Student: The target is the SMI1-KNR4 cell-wall protein from Eubacteriales: MNKEIMKLTQTMKYNSFSSEETIKSVELEIDMIFPTQYREFMLETNGAEGNIGQNSYLAIWSIEEIVSLNIDGKVEEFTPELVQFASDGGGMAYAFDKRDKEISIVAIPDDSIHIEDAEFLGKTFQEFLQYLYDTE

The starting binder is a nanobody, numbered sequentially along its chain: QVQLQESGGGLVQAGGSLRLSCAASGSIRRIVLMGWYRQAPGKQREFVAISLIKTISYAGSVKGRFTISRDNAKNTVYLQMNSLEPEDTAVYYCNVVDGGTGYWGQGTQVTVSA

Backbone model:
């Protein structure tokens, strides 16, 4: 992972392992290529949970859990444009947004069934983390 | 809560075959992911094979020699290991994701002698 992402996530607890093959298997299952910065982060950490910045909590799910958690949330049924990968632990999900050619990151209430409720947070994984880190 | 029972390990000569099994029991909701990892002495745990809903994938080192399969009625995953090599010697762990929660088996030893 790059140094800025390491700095932004330094207060979070990392998981212990992931592999290129596991990440690729999940990409094939969901028919989406993960953003490069996220893939690099997941190779080293396989997810993380904790405070980010002063006022935010973030739980980035392990790569193995993504498919099951998107099924449990009925994401393909209600918001097929999204793949959820994280939550704030308080009712917001964070998702990769597939609507444009380049994958971006949005927030959506975890009980929402409407893509219109999605709020843009960043074009990259680093921008997403910076947004949460800077939130007052 | 899910319990995993692994079996089928043992000692085999190079070129031989083994079949591992992992049965899930308990309060099962929906098993999406079943897979196999292994850990050789002094090394980190590594990916072997994974079965999702649509996708089956293998580590490059085992592709063509190992086959993962599932019996969903028994909530059981198998690993057929053919053409075994000494480098395949490791403790093999079953991994199951049920309802978004990951579970790991206790491991079964596979030893491949030259």
């Amino acid at each position: 992972m790059n140094k800025e992402i390491m700095k932004l996530t330094q207060t979070m607890k990392y998981n212990s392992f992931s592999s290129e093959e596991t990440i690729k298997s999940v990409e094939l299952e969901i028919d989406m290529i993960f953003p490069t910065q996220y893939r690099e982060f997941m190779l080293e950490t396989n997810g993380a949970e904790g405070n980010i910045g002063q006022n935010s909590y973030l739980a980035i799910w392990s790569i193995e859990e993504i498919v099951s958690l998107n099924i449990d949330g009925k994401v393909e049924e209600f918001t097929p444009e999204l793949v959820q990968f994280a939550s704030d632990g308080g009712g917001m999900a964070y998702a990769f947004d597939k609507r444009d050619k380049e994958i971006s990151i949005v927030a959506i209430p975890d009980d929402s069934i409407h893509i219109e409720d999605a709020e843009f947070l960043g074009k990259t994984f680093q921008e997403f983390l910076q947004y949460l880190y800077d939130t007052e | 809560q899910v319990q995993l029972q692994e079996s089928g390990g043992g000692l085999v000569q190079a070129g031989g075959s083994l079949r591992l099994s992992c049965a899930a029991s308990g309060s099962i909701r929906r098993i999406v992911l079943m897979g196999w990892y292994r850990q050789a002495p002094g090394k980190q745990r590594e990916f072997v094979a994974i079965s999702l809903i649509k996708t089956i994938s293998y580590a490059g080192s085992v592709k063509g020699r190992f086959t993962i399969s599932r019996d969903n009625a028994k909530n059981t995953v198998y690993l057929q290991m053919n053409s075994l090599e000494p480098e395949d010697t490791a403790v093999y762990y079953c991994n199951v994701v049920d309802g978004g929660t990951g579970y790991w088996g206790q491991g079964t030893q596979v030893t491949v002698s030259a």

Tutor: All structures and binding effects here are predictions from modelled interfaces, not measurements.

Student: What effect do L52Y and T101M have on how well the binder recognises the target?

Tutor: Predicted recognition suffers. The binder's Leu52, in CDR2, packs against the target's Ser25, Val26, Glu29 and Val67, while Thr101 in CDR3 only grazes Glu65. The variant has no reliable pose. Tyrosine may crowd that snug site, but the changes can't be separated. The starting design remains the template.

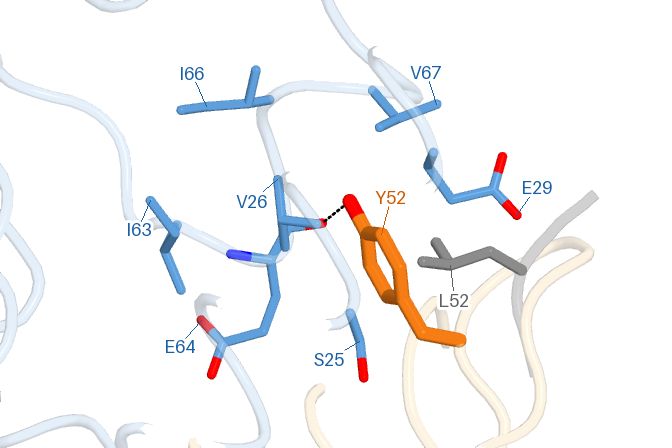
L52Y, old side chain gray and new orange, with target residues including Ser25, Val26, Glu29 and Val67 in blue. These views use one predicted model apiece and draw its polar contacts as dashes; a bond that most other predictions lack is treated as absent in the text.

Student: Would V32A with G102Y be considered affinity-maturing?

Tutor: No, predicted affinity erodes sharply. The binder's Val32, in CDR1, rests on the target's Val67, Ser68 and Ile71, and Gly102 in CDR3 brushes Glu65. Alanine offers less hydrophobic surface and tyrosine needs much more room. Either could matter, but no dependable complex emerges.

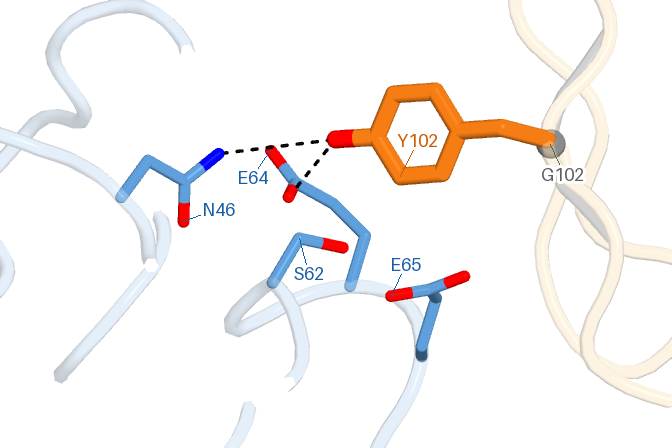
G102Y with target Asn46, Ser62, Glu64 and Glu65.

Student: Do L33F, N95D and G99L confer improved recognition?

Tutor: No, modelled recognition worsens greatly, and the pose becomes uncertain. The binder's Leu33 packs on target Glu64, Asn95 just reaches that glutamate, and Gly99 skims Ser68 and Asp72. Aspartate beside Glu64 could be repelled, though the added bulk at 33 or 99 is also suspect.

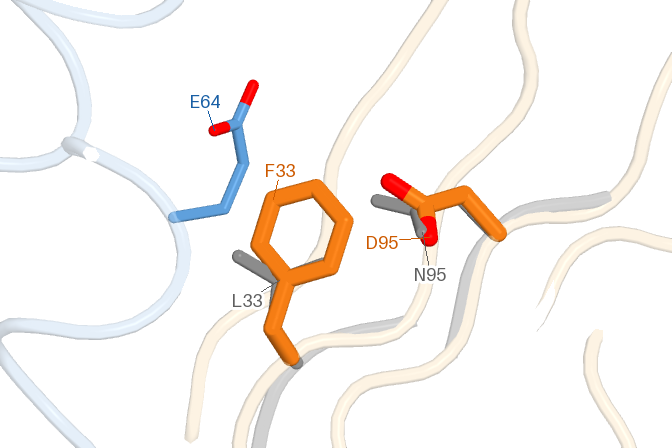
L33F and N95D near target Glu64, overlaid on the template's pose.

Student: Would I53K help or hurt the interaction?

Tutor: Hurt, badly, in the prediction. The binder's Ile53, in CDR2, hydrogen-bonds to target Glu29 through its backbone. Lysine might seem a natural partner for glutamate, yet it gives no convincing pose. Perhaps the branched, nonpolar side chain helps position that backbone.

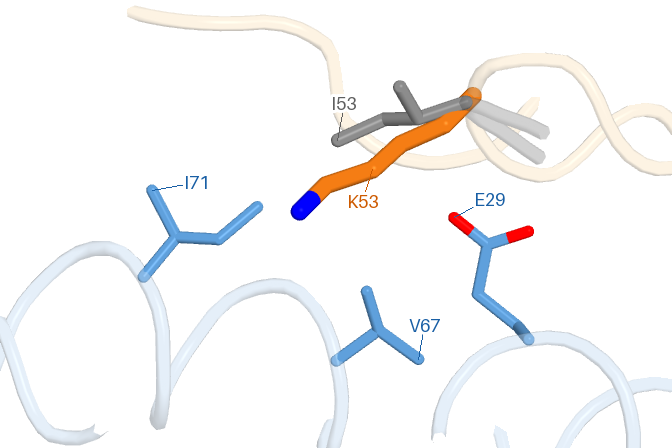
I53K near target Glu29, Val67 and Ile71, overlaid on the template's pose.

Student: Do L52V and S57G make the binder bind better?

Tutor: Yes, predicted binding goes up. The binder's Val52 keeps leucine's packing on target Glu29 and Val67 but gives up Ser25 and Val26. Gly57 loses serine's hydrogen bond to Ser25, and binder Lys54 loses its bond to Glu29's backbone. These losses don't explain a gain; smaller residues may simply let CDR2 settle more comfortably. Both changes enter the template.

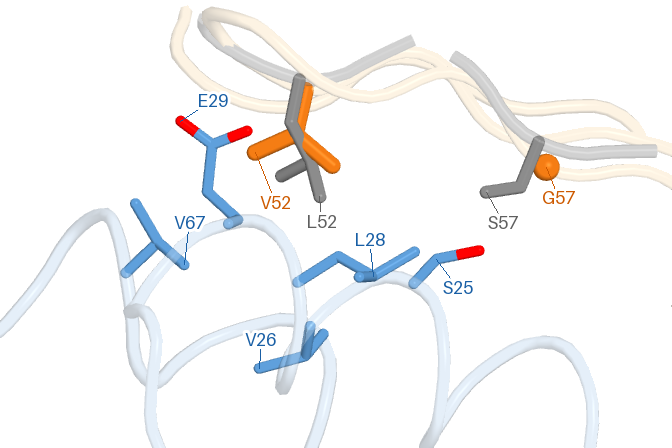
L52V and S57G with target Ser25, Val26, Glu29 and Val67.

Student: How do L33M, N95T and G99Y affect recognition?

Tutor: Computed recognition suffers heavily. In the template, Leu33 lies against target Glu64, with Asn95 at its fringe and Gly99 close to Ser68 and Asp72. The variant can't be placed reliably. It adds no acid, so charge repulsion isn't needed to upset this group of positions.

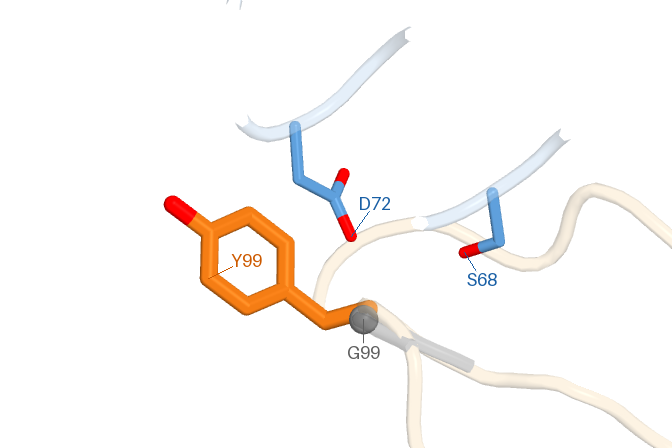
G99Y with target Ser68 and Asp72.

Student: Would G102T count as an affinity-maturing change?

Tutor: Yes, it matures predicted affinity substantially. The binder's Gly102 hardly meets target Glu65, whereas Thr102 hydrogen-bonds to it through both backbone and side chain. A short hydroxyl-bearing residue suits a carboxylate partner, supplying a donor with little bulk. This change stands alone, so it earns the credit and joins the template.

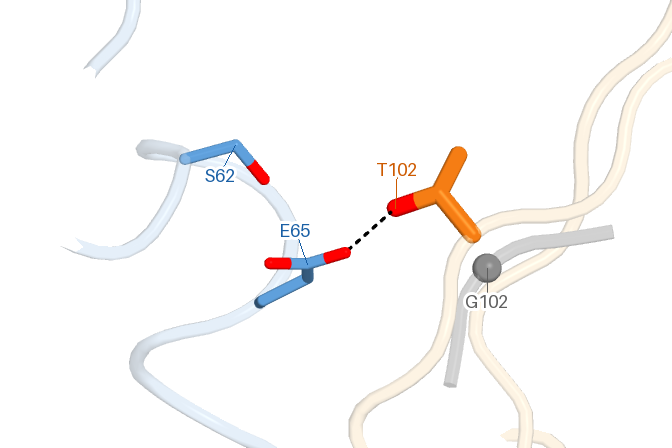
G102T with target Ser62 and Glu65.

Student: Do R30K, L33G and V52E confer improved recognition?

Tutor: No, predicted recognition is far worse, with no trustworthy pose. The binder's Arg30 packs on target Ile71, Leu33 on Glu64, and Val52 on Glu29 and Val67. Glycine removes a packing side chain, and glutamate brings negative charge toward Glu29. Both are plausible liabilities, though neither is isolated.

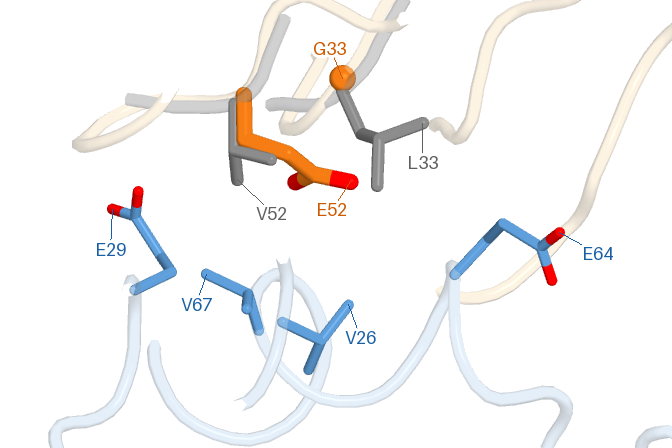
V52E and L33G near target Val26, Glu29, Glu64 and Val67, overlaid on the template's pose.

Student: Would V52L, K54R and V97L help or hurt?

Tutor: They're expected to hurt considerably. The binder's Val52 and Lys54 both lean on target Glu29, Lys54 also bonding through its backbone, while Val97 packs on Glu64 and Glu65. Each replacement is chemically similar but larger, and no clear pose survives. Crowding is possible, although the starting design accommodates Leu52.

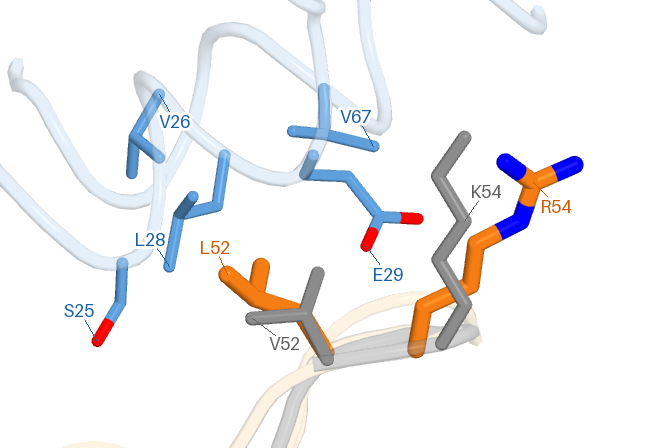
V52L and K54R with target Ser25, Leu28, Glu29 and Val67.

Student: Does V52Y make it bind better?

Tutor: No, modelled binding is much worse. The binder's valine fits against target Glu29 and Val67, while tyrosine leaves the pose unresolved. Here tyrosine is the only change, which supports the earlier suspicion that an aromatic ring is too big for this site.

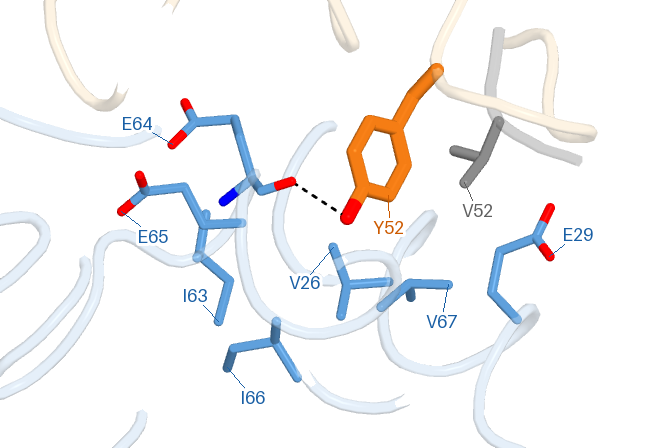
V52Y with target residues including Val26, Glu29, Glu64 and Val67.

Student: What do G57H, A59N and G100Y do to recognition?

Tutor: Predicted recognition suffers severely. The binder's Gly57 and Ala59 lightly touch target Ser25 and Glu21 respectively, and Gly100's backbone hydrogen-bonds to Ser68. Glycine permits close approaches and unusual backbone angles that tyrosine might prevent. Without a settled pose, that remains one guess among several.

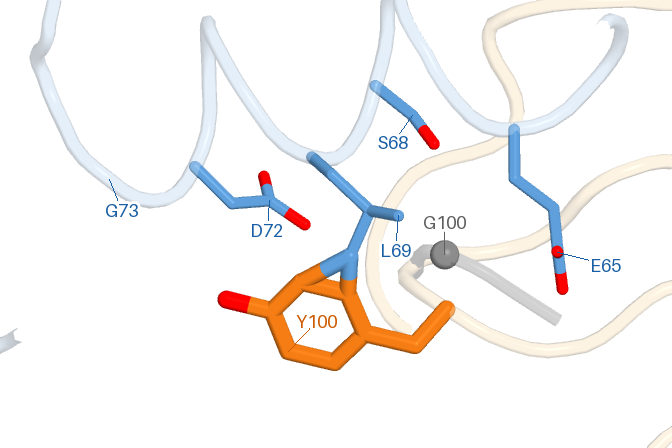
G100Y with target Glu65, Ser68, Leu69 and Asp72.

Student: Would I53L, K54H and T55K mature affinity?

Tutor: No, computed affinity drops steeply, and the binder finds no firm placement. Its Ile53 now only skims target Glu29, Val67 and Ile71, but Lys54 and Thr55 both hydrogen-bond to Glu29, and Thr55 packs on Ser25 and Leu28 too. A long lysine probably can't mimic threonine's compact grip, though all three changes could contribute.

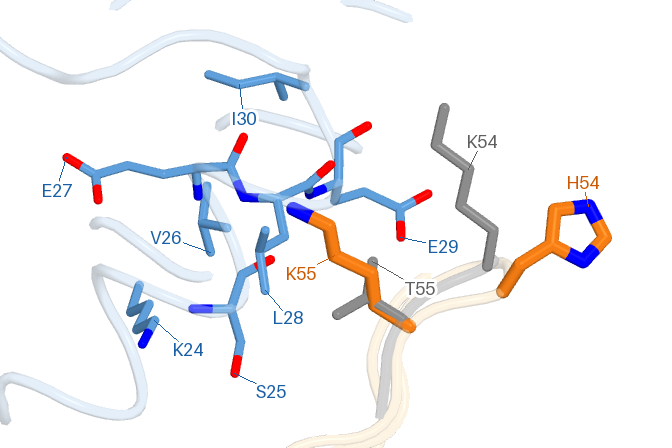
T55K and K54H near target Ser25, Leu28 and Glu29, overlaid on the template's pose.

Student: Do V32A and T101S confer improved recognition?

Tutor: No, it worsens markedly in the prediction. The binder's Ala32 keeps target Ser68 but loses valine's packing on Val67 and Ile71. Ser101 grazes Glu65 just as threonine does. Binder Ile53 gains packing on Ile71, while Thr102 loses its backbone bond to Glu65. Lost hydrophobic cover at 32 is a likely cause, though position 101 may affect its neighbour.

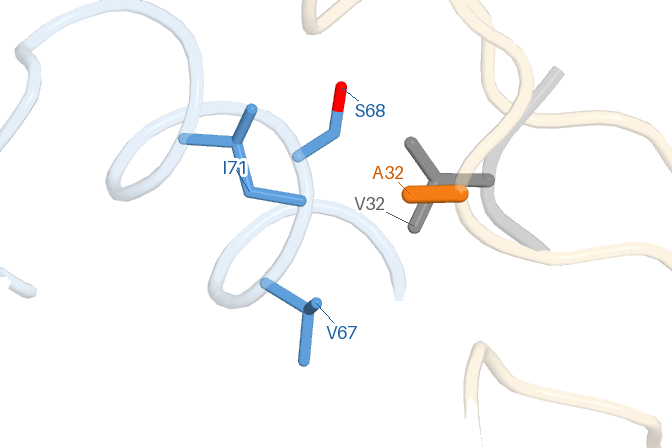
V32A with target Val67, Ser68 and Ile71.

Student: Would I53H help or hurt?

Tutor: Hurt, and the predicted loss is large. The binder's Ile53 makes only glancing contact with target Glu29, Val67 and Ile71, yet histidine yields no credible pose. Those contacts alone don't explain it. As with lysine, a polar replacement may unsettle the loop or suit the nonpolar neighbours poorly.

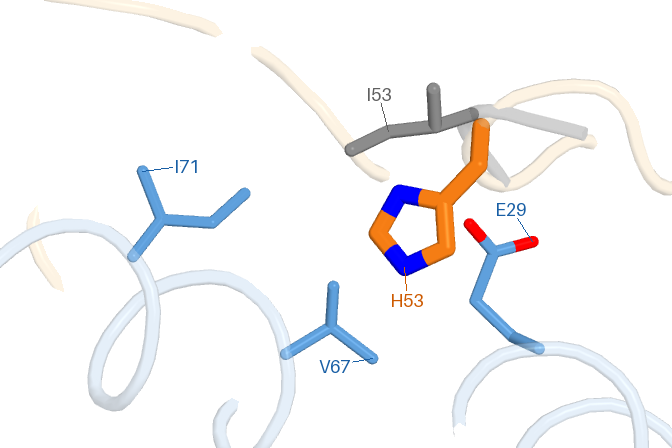
I53H near target Glu29, Val67 and Ile71, overlaid on the template's pose.

Student: Do G57S, N95L and T102S make it bind better?

Tutor: Yes, predicted binding rises. The restored Ser57 packs on target Glu21. Leu95 packs on Glu64, probably along its nonpolar stem, where asparagine has no steady contact. Ser102 keeps the side-chain bond to Glu65 but not the backbone one. Elsewhere in the binder, Tyr37 gains packing on Glu64, Phe47 and Ile50 gain Thr22, and Thr55 loses its bond to Glu29's backbone. Broader packing may outweigh the lost bonds. All three changes enter the template, sharing the credit.

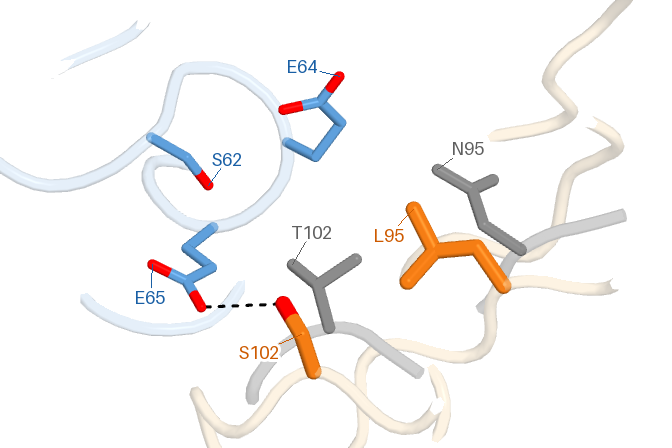
T102S and N95L with target Ser62, Glu64 and Glu65.

Student: How do K54D and A59T affect recognition?

Tutor: Modelled recognition suffers greatly. The binder's Lys54 packs on target Glu29 and bonds to it through the backbone; Asp54 holds no lasting contact. Thr59, like alanine, merely brushes Glu21. Binder Ile53 also loses its backbone bond to Glu29, and Tyr37 and Phe47 lose packing on Glu64 and Thr22 respectively. Repulsion between aspartate and Glu29 is the likeliest reading.

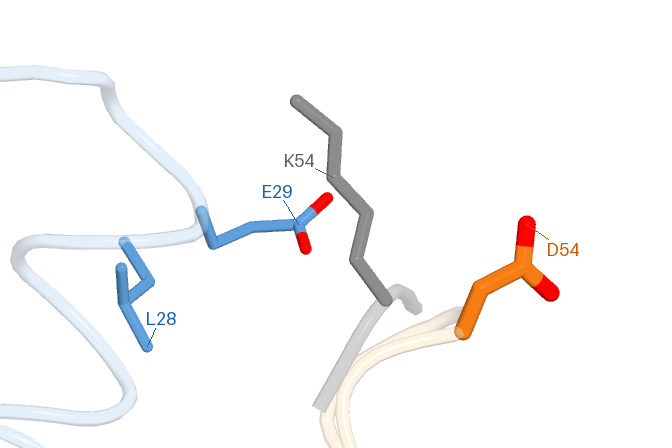
K54D with target Leu28 and Glu29.

Student: Would I53Y, D98H and G99Q be considered affinity-maturing?

Tutor: No, predicted affinity erodes drastically. In this template, Ile53's backbone bonds to target Glu29, Asp98 just reaches Ser68, and Gly99 skirts Ser68 and Asp72. The variant's pose is too uncertain to interpret, though position 53 has already proved sensitive by itself.

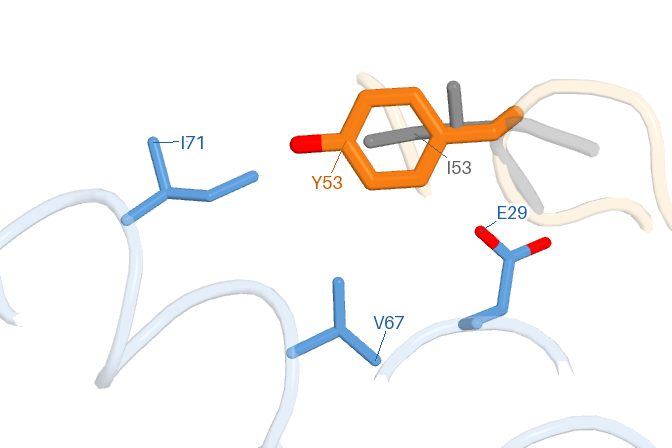
I53Y near target Glu29, Val67 and Ile71, overlaid on the template's pose.

Student: Which design comes out best overall?

Tutor: The template from round 15, carrying L52V, N95L and G102S, with Ser57 restored. It has a confidently modelled interface and is predicted to bind far better than the start: QVQLQESGGGLVQAGGSLRLSCAASGSIRRIVLMGWYRQAPGKQREFVAISVIKTISYAGSVKGRFTISRDNAKNTVYLQMNSLEPEDTAVYYCLVVDGGTSYWGQGTQVTVSA

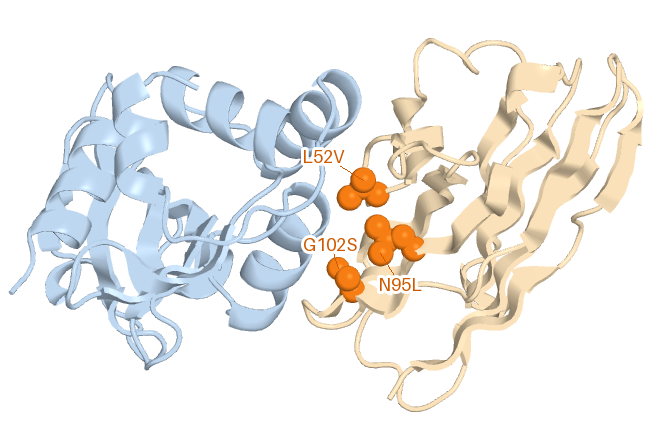
The final complex, target pale blue and binder pale orange, with side chains that differ from the start as orange spheres.

Student: So what does this target want from a binder?

Tutor: The predictions favor compact side chains fitted around its helical glutamates. Target Glu29 takes hydrogen bonds from the backbone of binder residues 53 to 55 and from Thr55's side chain, with Val52 and Lys54 packed alongside. Target Glu65 favors a small hydroxyl at 102, where threonine gives the clearest single gain and serine keeps a hydrogen bond. Target Glu64 is covered by the binder's nonpolar Leu33, Leu95 and Val97, and bonded by Tyr37.

The target's Val67 and Ile71 favor hydrophobic cover from binder Val32, helped by Arg30 on Ile71. Around these, the binder's Gly100 bonds to Ser68, Arg29 forms a salt bridge with Asp72, and framework Phe47 packs on Ser19, Glu21 and Thr22.

The firmest things to avoid are tyrosine at 52 and lysine or histidine at 53, each predicted to be harmful alone. Acids facing the glutamates, alanine at 32, replacing Leu33, and bulk at 99 or 100 also look unfavorable, though that evidence comes only from combined changes.